# Mutating a minibinder against mouse CTD small phosphatase 2

The target is the FCP1 homology domain of mouse carboxy-terminal domain RNA polymerase II polypeptide A small phosphatase 2.

Target sequence: QDQGRICVVIDLDETLVHSSFKPINNADFIVPVEIEGTTHQVYVLKRPYVDEFLRRMGELFECVLFTASLAKYADPVTDLLDRCGVFRARLFREACVFHQGCYVKDLSRLGRDLRKTVILDNSPASYIFHPENAVPVQSWFDDMADTELLNLIPVFEEL

Starting binder, 63 residues: GLTLAERIRRRRRPEFEAFYRRMKEHPRVLDPDLEPLERLVFGVIDPEAFQAEIDAFFGWALR

Co-folded model of the target and the binder:
Amino acid sequence: QDQGRICVVIDLDETLVHSSFKPINNADFIVPVEIEGTTHQVYVLKRPYVDEFLRRMGELFECVLFTASLAKYADPVTDLLDRCGVFRARLFREACVFHQGCYVKDLSRLGRDLRKTVILDNSPASYIFHPENAVPVQSWFDDMADTELLNLIPVFEEL
Amino acid sequence: GLTLAERIRRRRRPEFEAFYRRMKEHPRVLDPDLEPLERLVFGVIDPEAFQAEIDAFFGWALR
């Protein structure tokens, strides 16, 4: 069904959203996360144009979420974010390789043809095993004038 | 020929140069009260990790 389609591996934090344990006015989501018996509120802001970006990328490509964050945080955030079911797979911290103090996203373990795979990530450490597959993305925190995701759409449409 | 990622990077070359410059200028600053929790939950990136490899990549990608 996705045979022959380009696979786009997409990072979560500081790429599609920014999250904080400090309350954020007008947070898009608030997600409870239990750590060692204590429930923490995580406040999540959506990067501008993320909904249009995900919809369009899902129309064109096989999209895979790949994050260094814990599933108990990232999975509920992705449920709220990905209402259209764009991500065909979700990969969390346990899918990363812990290497020299960092979580590295080893694309060779995806089972996809790497000649037809790209990774969008704001952290170069994440893709250090496969820099040839990387499309760096500017980190996002709270700038509501950001257009990075919007500007990426036409670039990917021309693939 | 060019790989898929290489085609994209060439179309966005000024953006990648700006990204690399900003990354070297200053890394993310964490609130010290929350840093252990943020590292645990989000897997916070150490900007000095792999610096030589990252510099080599951007030197290659911006060629």
């Amino acid at each position: 069904q996705d045979q022959g389609r380009i696979c786009v591996v997409i990072d979560l934090d500081e790429t599609l959203v920014h999250s904080s344990f400090k309350p954020i006015n007008n947070a898009d989501f608030i997600v409870p996360v239990e750590i060692e018996g204590t429930t923490h509120q995580v406040y999540v802001l959506k990067r501008p144009y993320v909904d249009e970006f995900l919809r369009r990328m899902g129309e064109l490509f096989e999209c895979v979420l790949f994050t260094a964050s814990l599933a108990k945080y990232a999975d509920p955030v992705t449920d709220l974010l990905d209402r259209c079911g764009v991500f065909r797979a979700r990969l969390f911290r346990e899918a990363c390789v812990f290497h020299q103090g960092c979580y590295v996203k080893d694309l060779s373990r995806l089972g996809r043809d790497l000649r037809k795979t790209v990774i969008l990530d704001n952290s170069p450490a994440s893709y250090i095993f496969h820099p040839e597959n990387a499309v760096p993305v500017q980190s996002w925190f709270d700038d509501m004038a950001d257009t990075e995701l919007l500007n990426l759409i036409p670039v990917f449409e021309e693939l | 020929g060019l790989t898929l990622a290489e085609r994209i990077r060439r179309r966005r070359r000024p953006e990648f140069e700006a990204f690399y410059r900003r990354m070297k200028e200053h890394p993310r600053v964490l609130d010290p009260d929350l840093e252990p929790l943020e590292r645990l939950v989000f897997g916070v990136i150490d900007p000095e990790a792999f610096q030589a490899e990252i510099d080599a990549f951007f030197g290659w990608a911006l060629r």

The binder has three helices. Helix 1 lies along a hydrophobic patch around target V135, V155 and F156, with acidic E148 and E158 nearby. Helix 2 covers target F21, I35 and Y73, while helix 3 meets the surface around target P124 and P136.

All structures and outcomes here are computed predictions, untested by experiment. Each mutant is compared with the parent sequence, meaning the best design up to that point.

## I8L and F42M

The predicted effect of I8L with F42M on binding is unfavorable, so neither is kept. In helix 1, L8 reaches the same target residues as isoleucine: V135, V155, F156 and L159. In helix 2, M42 still meets target S19, F21 and Y73 but loses target V42. Binder R12 also loses its salt bridge to target E148. A flexible methionine may fill this aromatic site less well than a ring, though either mutation could be responsible.

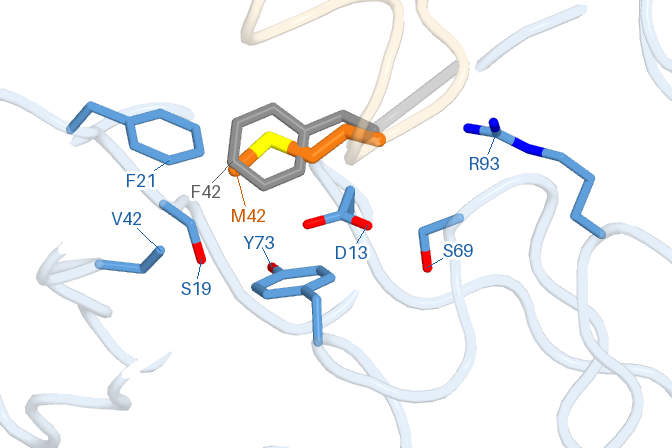
F42M near target S19, F21, V42 and Y73, with the old side chain gray, the new one orange and target residues blue. Only one of the repeated predictions is pictured each time, with dashes for its possible hydrogen bonds; a bond that most other predictions lack is treated as absent in the text.

## E38I and D46P

The computed binding call for E38I with D46P is a gain, and both enter the parent sequence. Binder position 38, in helix 2, rests against target F21 before and after, and isoleucine plausibly suits that ring better than a carboxylate does. In the following loop, D46 has no stable target contact, whereas P46 grazes target C102 and may stiffen the backbone. The two contributions cannot be separated here.

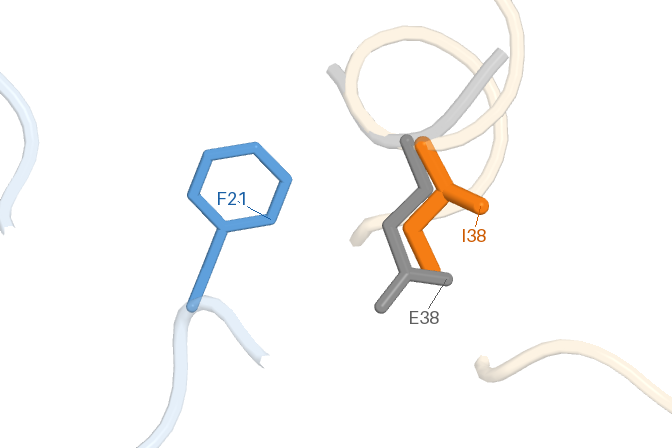
E38I beside target F21.

## V41I

Modeled alone, V41I appears to leave binding unaffected, so valine stays. The larger helix 2 side chain adds target V33 to its contacts with F21, I35 and Y73, and the backbone hydrogen bond to target L70 survives. Meanwhile, binder F19 loses target N122 and P124, which may offset the added contact.

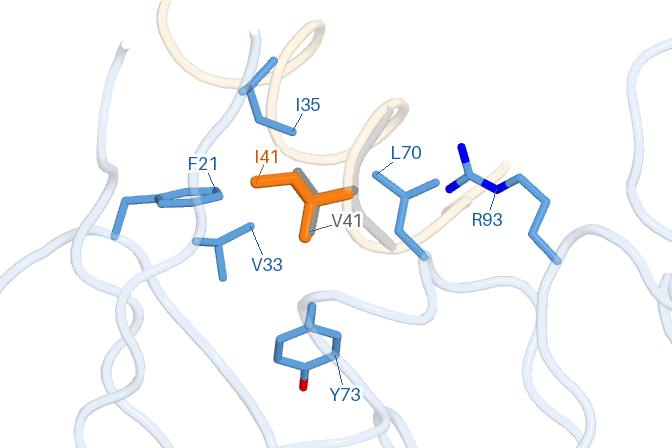
V41I among target F21, V33, I35, L70 and Y73.

## I8M, R28Y and I54W

Swap in I8M, R28Y and I54W, and predicted binding ends up slightly weaker, so none is kept. Binder M8 retains the same hydrophobic neighbors. Loop residue Y28 gives up arginine's salt bridge to target E14 and only brushes target F141. In helix 3, W54 keeps target P124, adds P136 and hydrogen bonds to the N122 backbone. Binder F19 loses those same residues, so the tryptophan may simply be displacing a neighbor.

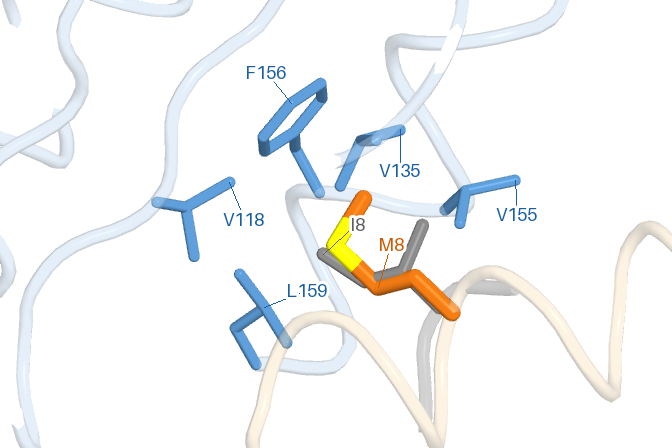
I8M against target V135, V155, F156 and L159.

## R7I, E17D and F50Y

The expected net effect of R7I, E17D and F50Y on binding is about nil, and the parent sequence stands. In helix 1, position 7 only skims the target with either residue, and position 17 makes no lasting contact. In helix 3, Y50 keeps target C102 and A125 but loses H99, Q100, V104 and I128. Those contacts may be dispensable, or new hydrogen bonds elsewhere, such as binder R22 to target Q138, may compensate.

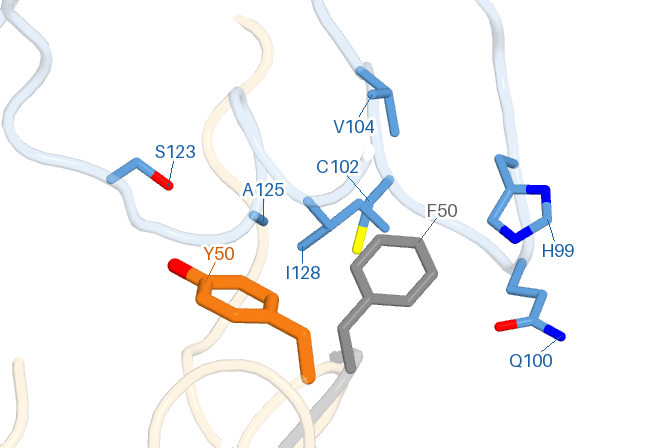
F50Y with target H99, Q100, C102, V104, A125 and I128.

## I38K and F57R

For I38K with F57R, the binding prediction is a large loss, and both are dropped. In the parent sequence, I38 leans on target F21 and helix 3 residue F57 on target P131. The mutant cannot be placed reliably, so its contacts are unknown. Putting positive charges on two nonpolar contacts is a plausible cause, but neither mutation is tested alone.

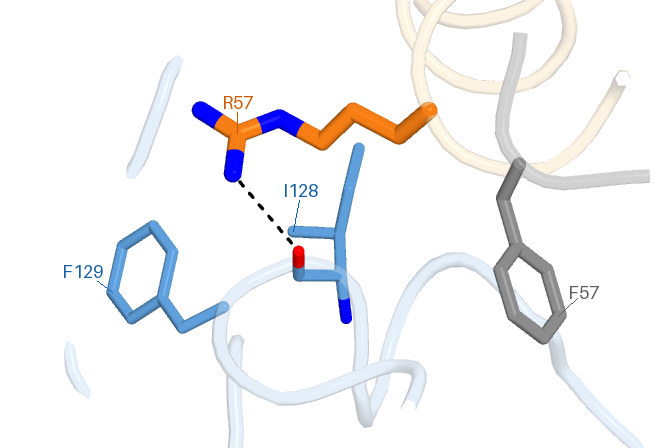
F57R near target I128 and F129, with the old binder laid onto the new pose.

## V41I, I45V and P46D

The model here carries V41I, I45V and P46D, and binding appears essentially unchanged, so none goes forward. Binder I41 keeps valine's partners, and loop residue V45 touches target C102 and A125 just as isoleucine does. D46 loses proline's faint contact with target C102. Since removing P46 seems to cost little, I38 may explain more of the earlier gain, although the accompanying mutations cloud that inference.

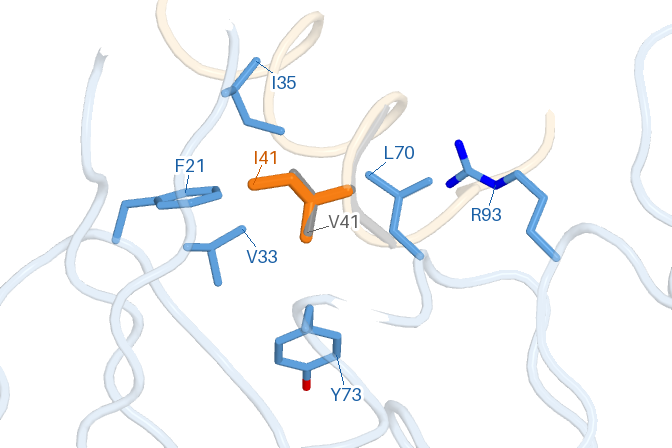
V41I with target F21, I35, L70, Y73 and R93.

## F19M, V41I and P46D

Put in F19M, V41I and P46D, and the binder is predicted to be far weaker, so the parent sequence stays. In helix 1, F19 spans target N122, P124, P136, V137 and Q138, while M19 holds only Q138. The binder shifts, leaving both I41 and D46 without stable contacts and breaking the backbone bond to target L70. V41I and P46D are tolerated alongside I45V, which suggests trouble with M19 in this particular combination. That does not establish what it would do alone.

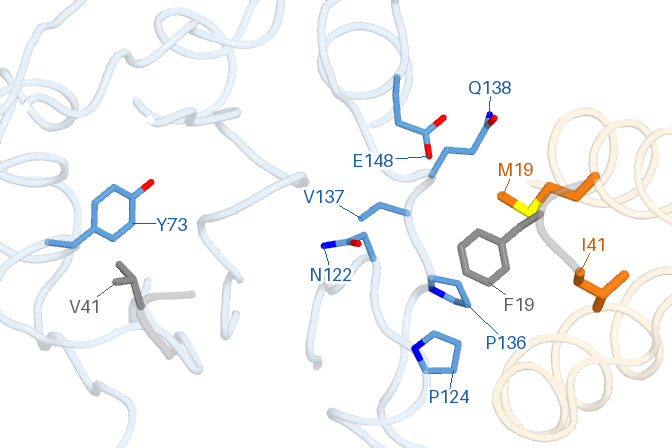
F19M and V41I with target Y73, N122, P124, P136, V137 and Q138.

## I45P

I45P has a favorable predicted effect on binding and joins the parent sequence. This loop position keeps target A125 but loses C102, so its own contacts do not explain the gain. Elsewhere, binder F16 picks up target V135, binder F57 reaches target Y127, and the binder's V41 backbone hydrogen bonds to target R93. Proline restricts backbone rotation and may hold the loop in a shape that seats the helices better.

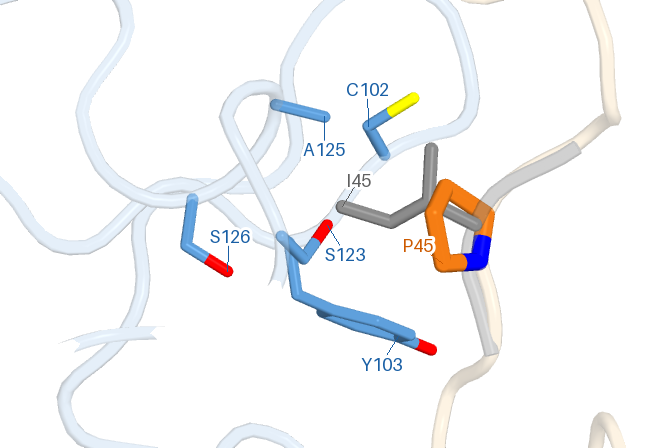
I45P near target C102, Y103, S123 and A125.

## L40E

The computed binding call for L40E is no real change, and leucine stays. Either residue at this helix 2 position hydrogen bonds to target R93 through the backbone, which may explain the tolerance. Binder E40 also touches target I35. Binder E53 gains contact with target P124 and A125, while binder F19 and M23 lose P124.

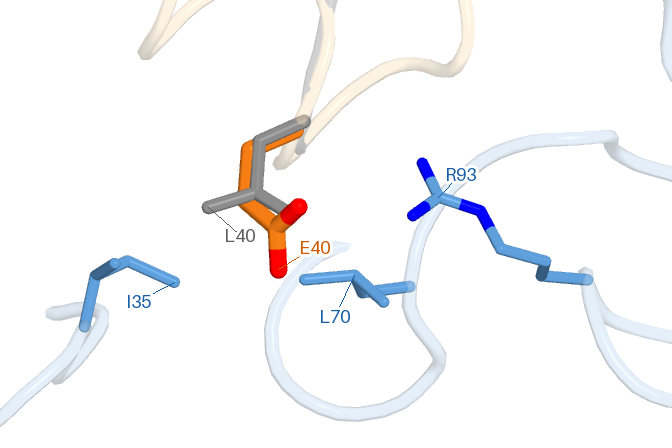
L40E beside target I35, L70 and R93.

## F19M, L40E and E53A

Modeled together, F19M, L40E and E53A appear to enhance binding slightly, and all three are carried forward. Binder M19 loses target P124 but this time holds P136, V137 and Q138, and E40 keeps the backbone bond to target R93. In helix 3, position 53 trades target I128 for P124 and A125, perhaps because a small alanine lets the helix settle closer.

L40E alone is neutral, but no single mutation can be credited. The contrast with the earlier F19M mutant suggests that methionine's fit depends on the surrounding sequence.

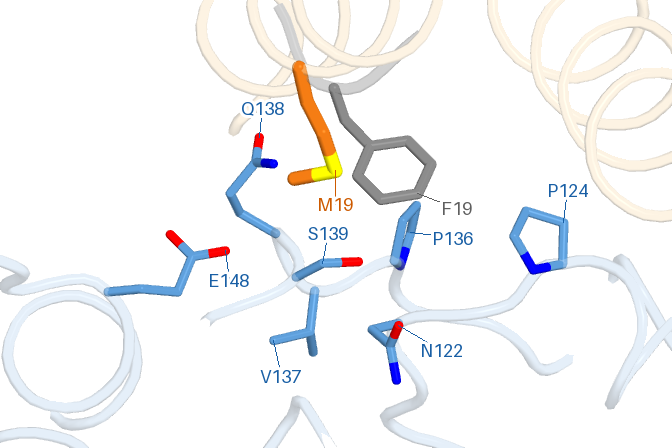
F19M with target P124, P136, V137 and Q138.

## M23Q, E40L and F50M

Swap in M23Q, E40L and F50M, and the mutant is expected to bind much like the parent sequence, which is retained. In helix 1, Q23 loses methionine's glancing contacts with target N122, V137 and S139. Binder L40 preserves the backbone bond to target R93, and M50 sits more loosely against target S123 than phenylalanine does. These side chains seem to bear little load in this background.

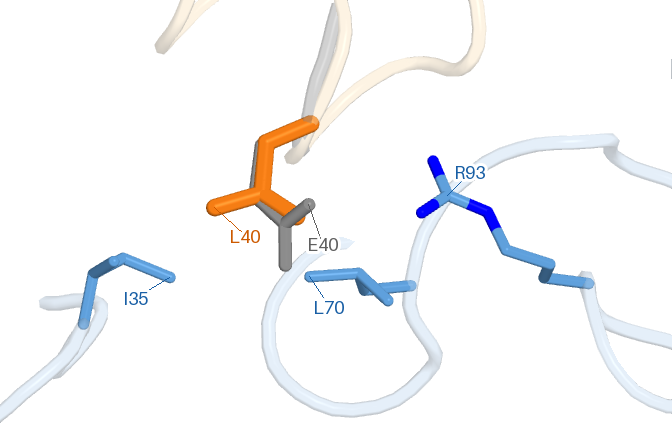
E40L beside target I35, L70 and R93.

## F16M and R28F

The predicted effect of F16M with R28F on binding is roughly neutral, and neither is adopted. In helix 1, M16 covers target P136 as phenylalanine does. Binder F28 loses both the salt bridge to target E14 and the contact with F141. That ion pair therefore looks dispensable, which makes it a less convincing explanation for the earlier slight loss involving R28Y.

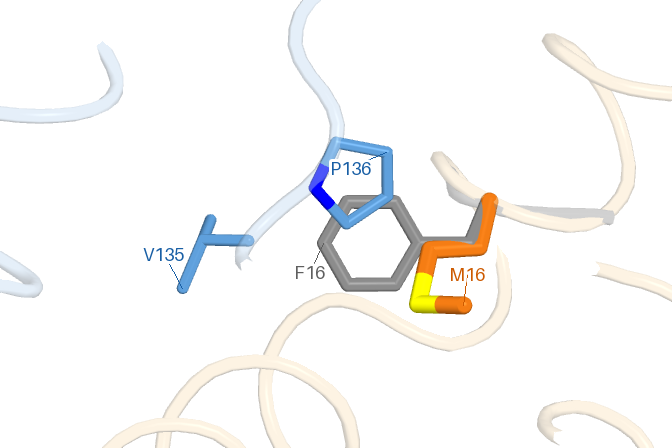
F16M next to target V135 and P136.

## D33E

For D33E, the binding prediction is no appreciable change, so aspartate stays. This binder loop position has no persistent target contact with either residue, and the charge is conserved. Binder R22 gains a contact with target Q138 without evident benefit.

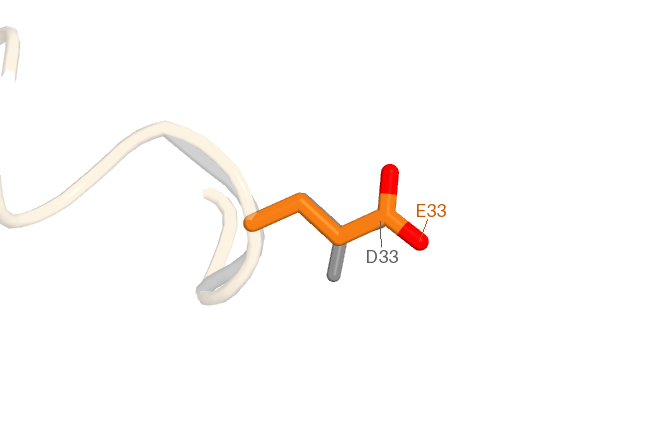
D33E, with no target residue close enough to be drawn.

## The best design and what the target favors

The best design carries F19M, E38I, L40E, I45P, D46P and E53A. It is predicted to bind far better than the starting binder, and its interface is modeled with confidence.

Final sequence: GLTLAERIRRRRRPEFEAMYRRMKEHPRVLDPDLEPLIREVFGVPPPEAFQAAIDAFFGWALR

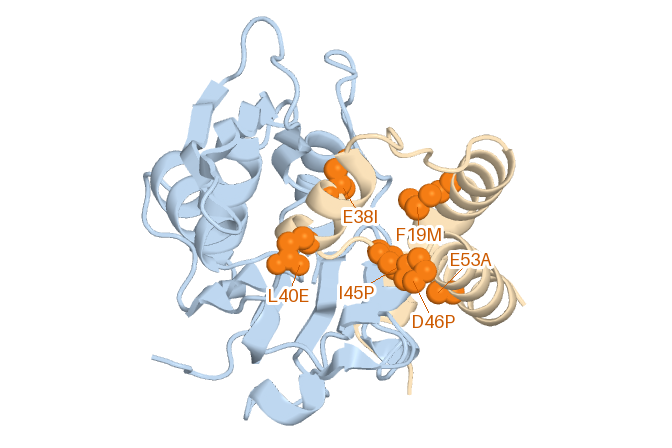
The whole final complex, with the target pale blue, the binder pale orange and side chains that differ from the start as orange spheres.

The predictions favor a hydrophobic face on helix 2. Binder L34, L37, I38, V41 and F42 surround target F21, with valine or isoleucine acceptable at 41. They also favor proline at binder position 45, the only mutation to improve predicted binding on its own. The case for P46 is weaker.

On helix 1, the favored designs keep branched I8 against target V135, V155, F156 and L159, and nonpolar side chains at 16 and 19 over target P136. Binder R9 hydrogen bonds to the target backbone, and R11 and R12 pair with target E158 and E148, though these arginines are never varied. On helix 3, the best model places small A53 and aliphatic I54 at target P124, with aromatic F57 across target Y127, P131 and P136.

Binder positions 23, 28, 33, 40 and 50 look permissive. The predictions argue strongly against positive charges at 38 and 57 together, plainly against I8L with F42M, and mildly against the combination of I8M, R28Y and I54W. Treat methionine at 19 with care, since it appears in both a large predicted loss and a slight gain.